Biochemist: Which surface of the target, a gammaproteobacterial dTTP/UTP pyrophosphatase, does this 83-residue minibinder cover?

Target: MQPIILASASPRRAELLRQLGLSFTTMALDIDETPGQGEAPADYVTRLAREKAVAGYELAGEAEALVLGSDTSVVLDDRILGKPHSREAAVAMLQDLSGRRHQVMTGVALAGAGICRVRLSVTEVSFRVLAPGEIQAYCDTGEPMDKAGGYGIQGKGGAFVRQIQGSYSAVVGLPLDITAELLADAGVPVWKYWIS

Starting binder: RRLHYTGAERQDLRVFEQMVRQIARELRETEGAEEAAEEFERMIRDDEELPYLEPEDRAGRALEILAIVRARQAERLRRRRGQ

A model of the two together, with the target as the first chain:
């Protein structure tokens, strides 16, 4: 099997990729994640996913490596909600999301010699109406601070989610359906490795 | 080798060109190999198929060229060491 590298420091993405049953290594990258002027959210997440995969391939320096890059954005009214930089920002984000639908967009890219493919996953997430005390208590846990949109569906923030339409793993940070398809198209059909 | 592109096609080319510049920069800075970076840039410029590839195939071709350049640089280094 070709070396597989996850170009991400996210423990959530590493756990998700591990669920596919593949051996892989991780690599932390330091790339410029600044959105372009007027850049649409879909273009932003796909561009970053590709840049991470390409930078990881270049850094690994192994011709046979396959490198996964990914990027996730929470989008409300065509506006990207990044990671909150303060408790107050996290409260404001949750107030904005309360009782509404938003999109979680995750780009996934695979880079290797002769391949650079990018896919986009768009999932609609519906929140129930959140009580003000509930928002305050959640933000006091600290869980919002390292998550786009100020919440994590895997954690206590899962209590806010009424419905999703799309990919659960994409909301967490890595769409496993698309990832499996990208790997298969590159000659690594993940299911062949489940019995070894 | 003059190409005419629509607005969307021009954006795809700018993205590709930025990728090529980033790779060349990393070769110069991370690997300290100006010769490899210049070879990469030349091979991209001179590739007869790249102008006619679909956008998604251009990036893959560039990574293929990078693999070739790295293999040649590794061989040059072995020869300098008297391997």
């Amino acid at each position: 099997m070709q070396p597989i590298i996850l170009a991400s420091a996210s423990p959530r993405r590493a756990e998700l990729l591990r669920q596919l049953g593949l051996s892989f290594t991780t690599m932390a990258l330091d790339i410029d994640e600044t959105p372009g002027q007027g850049e649409a959210p879909a273009d932003y997440v796909t561009r970053l996913a590709r840049e991470k995969a390409v930078a990881g391939y270049e850094l690994a320096g192994e011709a046979e490596a396959l490198v996964l890059g990914s990027d996730t954005s929470v989008v409300l009214d065509d506006r990207i909600l990044g990671k909150p930089h303060s408790r107050e920002a996290a409260v404001a984000m949750l107030q904005d999301l309360s009782g509404r639908r938003h999109q979680v967009m995750t780009g996934v890219a695979l880079a290797g010699a002769g391949i650079c493919r990018v896919r986009l996953s768009v999932t609609e997430v519906s929140f129930r109406v959140l009580a003000p005390g509930e928002i305050q208590a959640y933000c006091d846990t600290g869980e919002p601070m390292d998550k786009a949109g100020g919440y994590g569906i895997q954690g206590k923030g899962g209590a806010f989610v009424r419905q999703i339409q799309g990919s659960y793993s994409a909301v967490v940070g890595l769409p496993l359906d698309i990832t499996a398809e990208l790997l298969a198209d590159a000659g690594v059909p993940v299911w062949k490795y489940w019995i070894s | 080798r003059r190409l005419h592109y629509t607005g969307a096609e021009r954006q795809d080319l700018r993205v590709f060109e930025q990728m090529v510049r980033q790779i060349a920069r990393e070769l110069r800075e991370t690997e300290g190999a100006e010769e490899a970076a210049e070879e990469f840039e030349r091979m991209i410029r001179d590739d007869e198929e790249l102008p006619y590839l679909e956008p998604e195939d251009r990036a893959g071709r560039a990574l293929e060229i990078l693999a070739i350049v790295r293999a040649r640089q590794a061989e040059r280094l072995r020869r300098r060491r008297g391997q």

Structural biologist: The binder's first and third helices cover a target helix bearing Val54, Tyr57 and Glu58, plus the strands and loop from Ala111 to Arg117. Every structure and binding outcome here is computed, not measured.

Biochemist: What does isoleucine in place of the binder's Ala59 do?

Structural biologist: It is predicted to boost binding. This third-helix position keeps its contact with target Cys116 and now reaches Arg50, so the larger hydrophobic side chain probably fills spare room. This candidate becomes the working design, our basis for comparison.

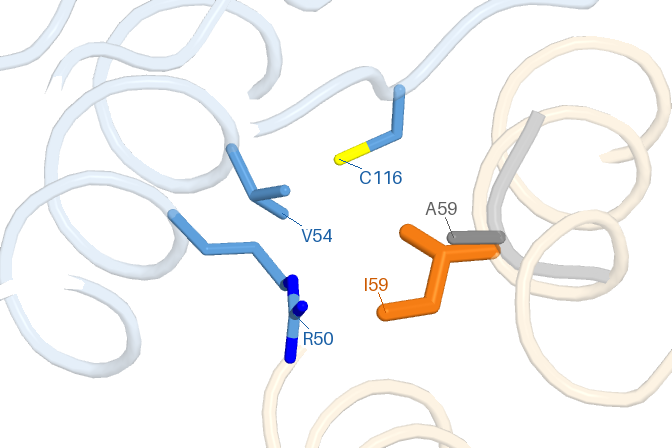
Isoleucine (orange) in place of Ala59 (gray), with target Arg50, Val54 and Cys116 in blue. In every panel, a dashed line is a polar contact in that particular model; the text counts only contacts that most of the models share.

Biochemist: And glutamate in place of Val15, on the first helix?

Structural biologist: Predicted binding is improved, and the substitution stays. Valine rests against target Arg50 while glutamate only grazes it, so local contacts don't explain the gain. Elsewhere, binder Glu56 adds a hydrogen bond to the target's Val118 backbone.

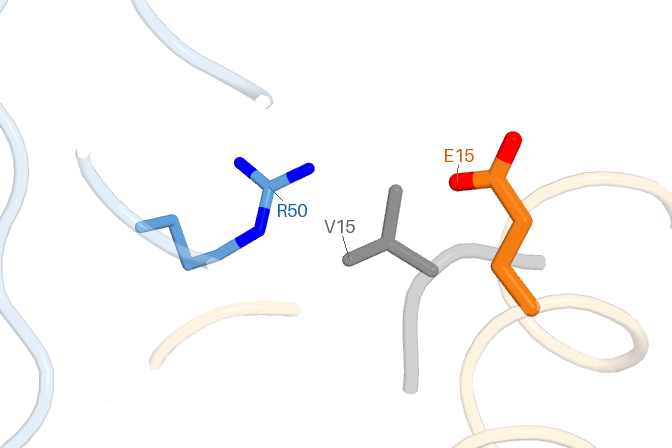
Glutamate in place of Val15, with target Arg50.

Biochemist: What about histidine in place of Leu27, further along that helix?

Structural biologist: It comes out far behind in the prediction, so leucine remains. Both residues merely brush target Glu58. Binder Glu56 loses contacts with target Arg117 and Val118, but that hardly explains so large a drop.

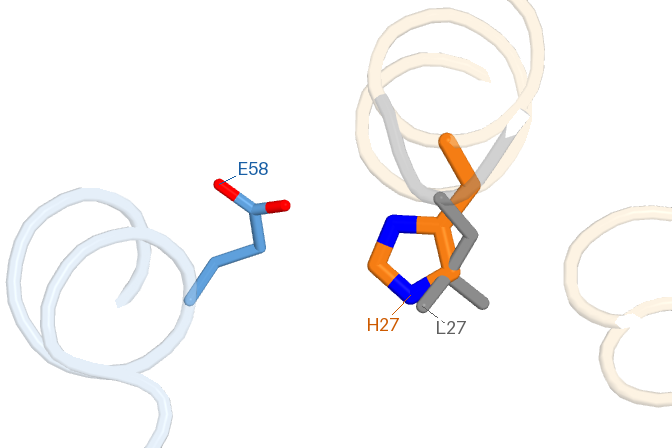
Histidine in place of Leu27, with target Glu58.

Biochemist: Suppose we put arginine in place of Gln22 and aspartate in place of Glu56?

Structural biologist: The pair comes out ahead in the prediction, and both enter the working design. Gln22 has no steady partner, whereas arginine forms a salt bridge from the first helix to target Glu58. On the third, the shorter aspartate trades target Arg117 and Val118 for Cys116 and a salt bridge with Arg50. This candidate alone cannot divide the credit.

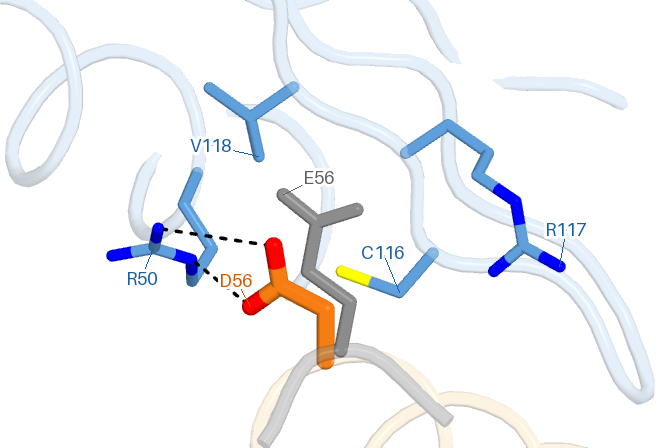
Aspartate in place of Glu56, with target Arg50, Cys116, Arg117 and Val118.

Biochemist: How about serine in place of Asp56, with glutamine in place of Ala67?

Structural biologist: Predicted binding is sharply reduced, and neither is kept. Uncharged serine gives up the salt bridge to target Arg50, while glutamine, on the third helix, touches target Ala63 as alanine does. Lost charge, added bulk or both could be responsible.

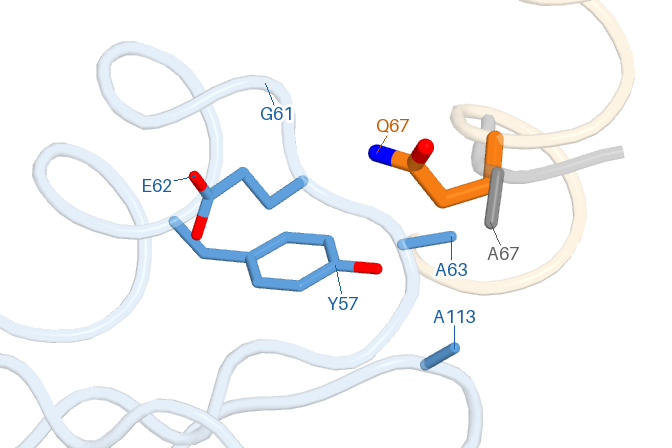
Glutamine in place of Ala67, with target Tyr57, Gly61 and Ala63.

Biochemist: And phenylalanine in place of Leu63, on the third helix?

Structural biologist: That is predicted to diminish binding, so leucine stays. It nestles against target Val54, Tyr57 and Gly112. The ring also reaches Glu58 and Ala111, but binder Leu66 and Arg70 lose contacts with target Glu58, which suggests crowding.

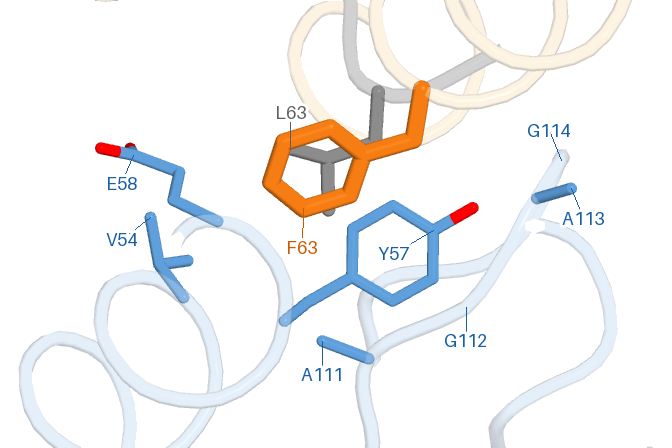
Phenylalanine in place of Leu63, with target Val54, Tyr57, Glu58, Ala111 and Gly112.

Biochemist: Next door, what does threonine in place of Glu64 do?

Structural biologist: Predicted binding is essentially unchanged, and glutamate is retained. It skims target Ala113 and Gly114, whereas threonine hydrogen-bonds to the Gly114 backbone. That bond may only repay the cost of displacing water.

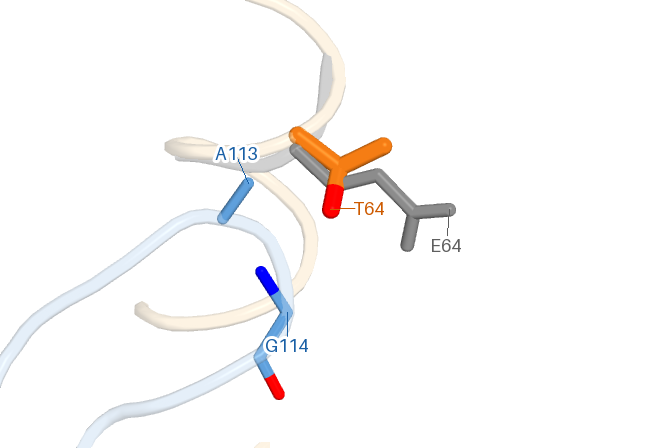
Threonine in place of Glu64, with target Ala113 and Gly114.

Biochemist: What happens with glycine in place of Arg22?

Structural biologist: This candidate falls behind in the prediction and is set aside. The salt bridge to target Glu58 disappears, a likely cause, and glycine also tends to destabilize helices.

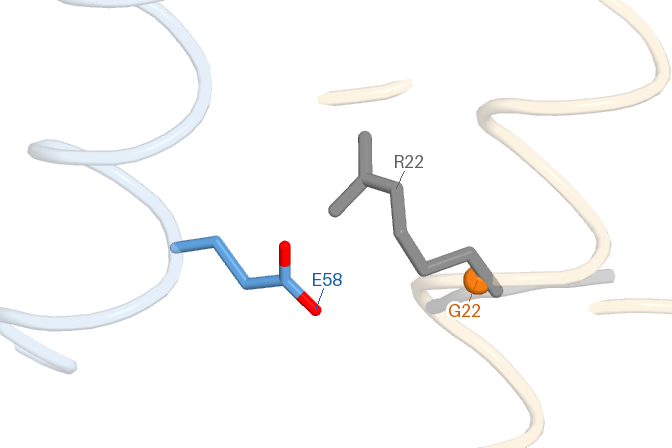
Glycine in place of Arg22, with target Glu58.

Biochemist: And valine in place of Asp12, early in the first helix?

Structural biologist: Predicted binding is improved, so valine joins the working design. Aspartate makes no lasting contact, but valine leans on target Arg50, whose side chain has a nonpolar stem. Binder Glu15 now bridges to Arg50 and touches target Arg47, which may help despite its approach to the target's acidic Glu51.

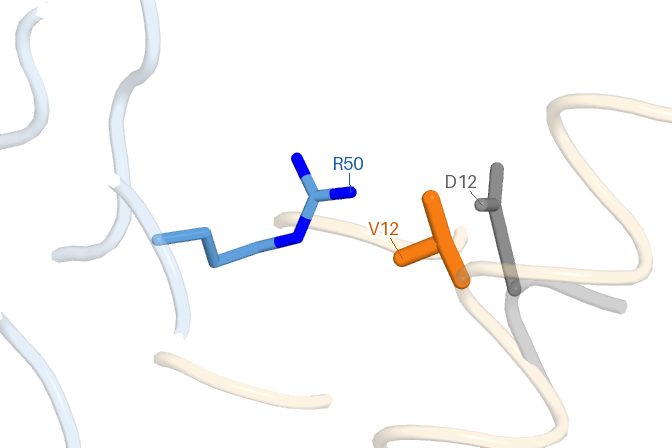
Valine in place of Asp12, with target Arg50 and the old binder overlaid on the new pose.

Biochemist: What of arginine in place of Glu15, plus asparagine in place of Met19?

Structural biologist: Together they are predicted to diminish binding, and both are dropped. Position 15 switches its salt bridge from target Arg50 to Glu51 and sits near the like-charged Arg47. One turn along, polar asparagine largely loses methionine's packing against target Val54. Binder Asp57 also loses its bridge to target Arg117.

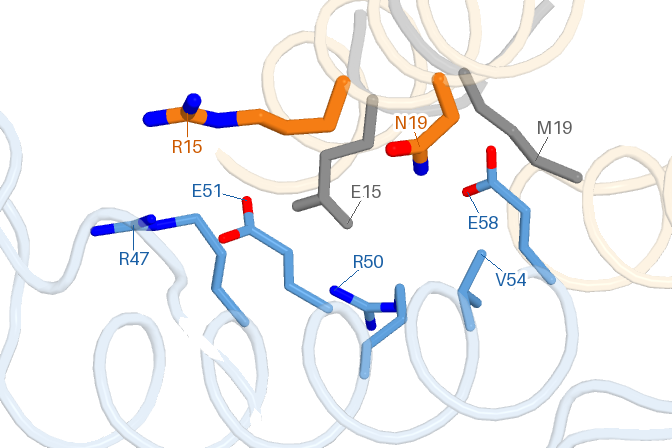
Arginine in place of Glu15 and asparagine in place of Met19, with target Arg47, Arg50, Glu51 and Val54.

Biochemist: How does glutamate in place of Asp56 fare?

Structural biologist: It comes out about level in the prediction, so aspartate stays. Both acids bridge to target Arg50, and glutamate's extra contacts with Cys116, Arg117 and Val118 bring no evident benefit. Arg22 therefore looks the likelier source of the earlier paired gain.

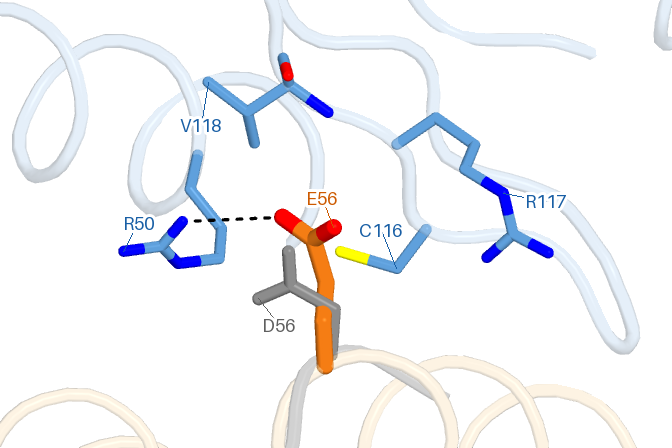
Glutamate in place of Asp56, with target Arg50, Cys116, Arg117 and Val118.

Biochemist: With Val12 in the binder, what does phenylalanine in place of Leu63 do?

Structural biologist: Predicted binding is again reduced, and leucine is kept. The ring adds target Glu58 to leucine's contacts, but binder Arg70 once more loses its hydrogen bond to that residue's backbone. The site seems to suit the smaller side chain.

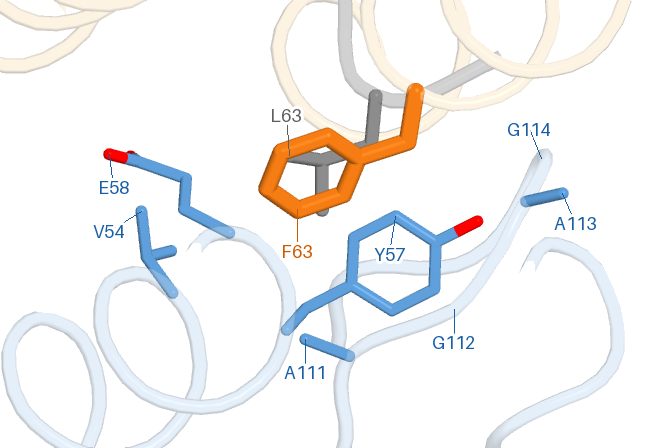
Phenylalanine in place of Leu63, with target Val54, Tyr57, Glu58 and Gly112.

Biochemist: And arginine in place of Glu26, with glutamate in place of Asp56?

Structural biologist: The prediction scarcely moves, and neither is adopted. Arginine removes a first-helix negative charge near target Glu58 but only brushes that residue and Leu59. Glutamate keeps the bridge to target Arg50 and adds contact with Val118. Relieving the apparent repulsion seems to buy little.

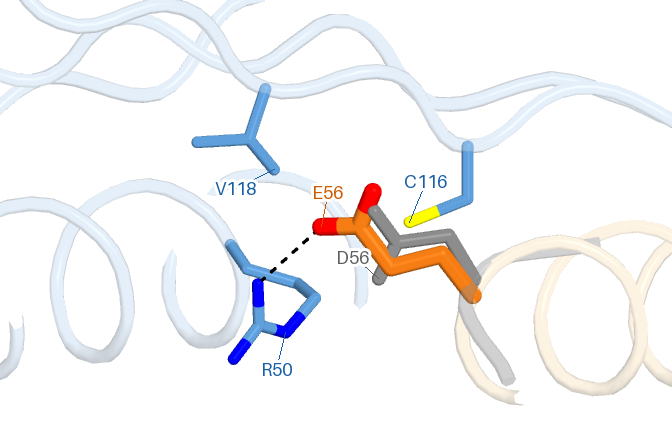
Glutamate in place of Asp56, with target Arg50, Cys116 and Val118.

Biochemist: What about arginine in place of Glu15 alone?

Structural biologist: Predicted binding is about unchanged, so glutamate remains. Glutamate pairs with target Arg50 and arginine with Glu51, each with a like charge nearby. This points to asparagine at binder position 19 as the liability in the earlier pair, at least alongside Arg15.

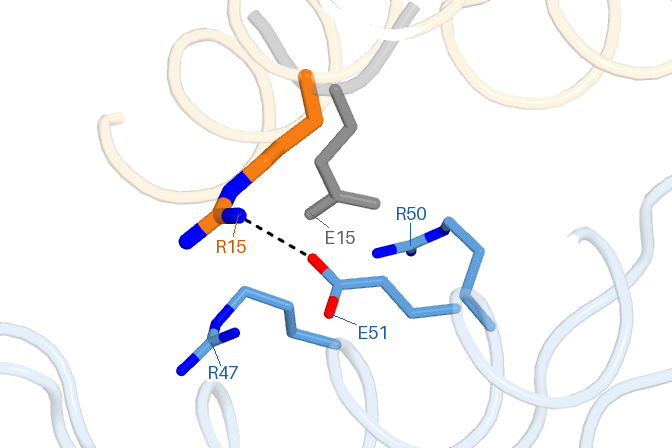
Arginine in place of Glu15, with target Arg47, Arg50 and Glu51.

Biochemist: And leucine in place of Arg22?

Structural biologist: It comes out behind in the prediction and is discarded. Leucine finds no steady partner, and a new bridge from binder Arg70 to target Glu58 apparently cannot replace the lost one. Since leucine favors helices, the missing charge best explains both this result and glycine's.

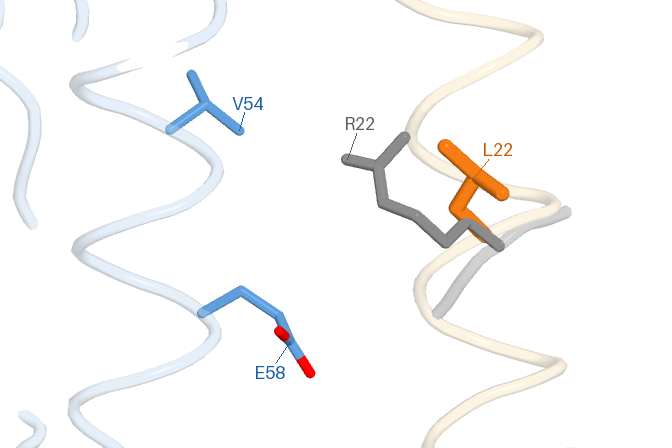
Leucine in place of Arg22, with target Val54 and Glu58.

Biochemist: What does serine in place of His4 do?

Structural biologist: The two are roughly tied in the prediction, and histidine stays. Neither residue in this binder loop holds a contact with the target.

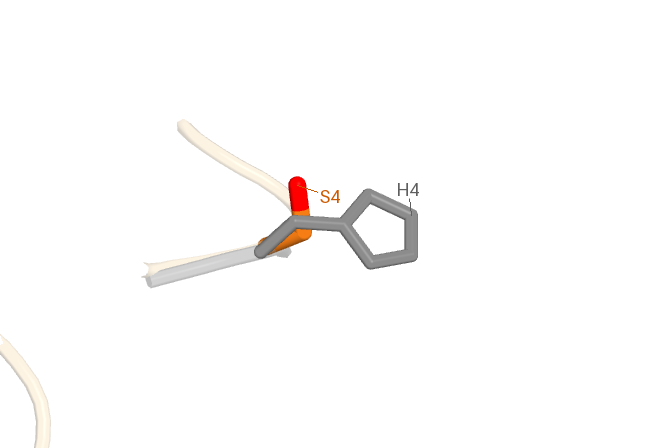
Serine in place of His4, with no target residue close enough to draw.

Biochemist: And serine in place of Gly60, on the third helix?

Structural biologist: It is predicted to diminish binding, so glycine is retained. Glycine makes a backbone-to-backbone hydrogen bond with target Gly114, whereas serine simply rests against Gly114 and Ile115. Binder Asp56 and Asp57 also lose their salt bridges, suggesting that even a small side chain hinders close approach.

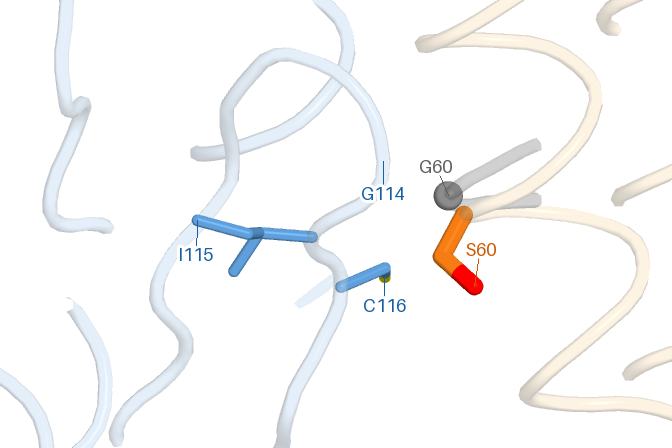
Serine in place of Gly60, with target Gly114, Ile115 and Cys116.

Biochemist: Which candidate ranks highest overall?

Structural biologist: The working design carrying Val12, Glu15, Arg22, Asp56 and Ile59. It comes out far ahead of the start in the prediction, with a confidently modelled interface.

Its sequence is: RRLHYTGAERQVLREFEQMVRRIARELRETEGAEEAAEEFERMIRDDEELPYLEPDDRIGRALEILAIVRARQAERLRRRRGQ

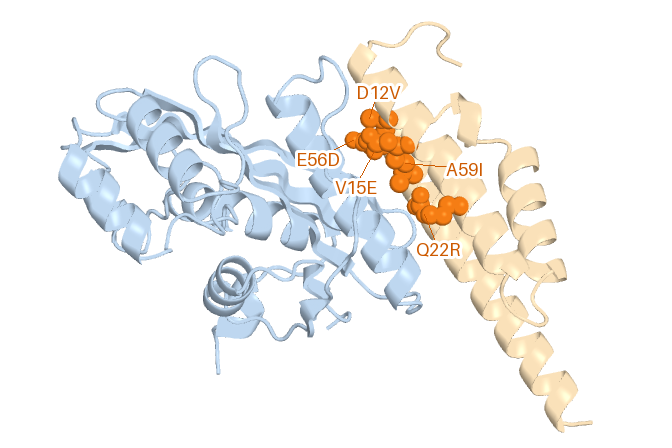
The whole complex, with the target pale blue, the binder pale orange and side chains that differ from the start as orange spheres.

Biochemist: So what does this target want from a binder?

Structural biologist: The predictions favor moderately sized hydrophobic side chains: binder Val12 against target Arg50, Met19 against Val54, Ile59 against Cys116, and Leu63 against Val54 and Tyr57. Around these, they favor arginine at binder position 22 for target Glu58, and either acid at 56 for target Arg50. Position 15 accepts glutamate or arginine. Binder Asp57 and Arg70 bond to target Arg117 and the Glu58 backbone respectively, though neither is varied here.

They also favor keeping the binder's Gly60, for its backbone bond to the target loop, and Leu27, for reasons the contacts leave unclear. They disfavor phenylalanine at 63, glycine or leucine at 22, serine at 56 combined with glutamine at 67, and probably asparagine at 19.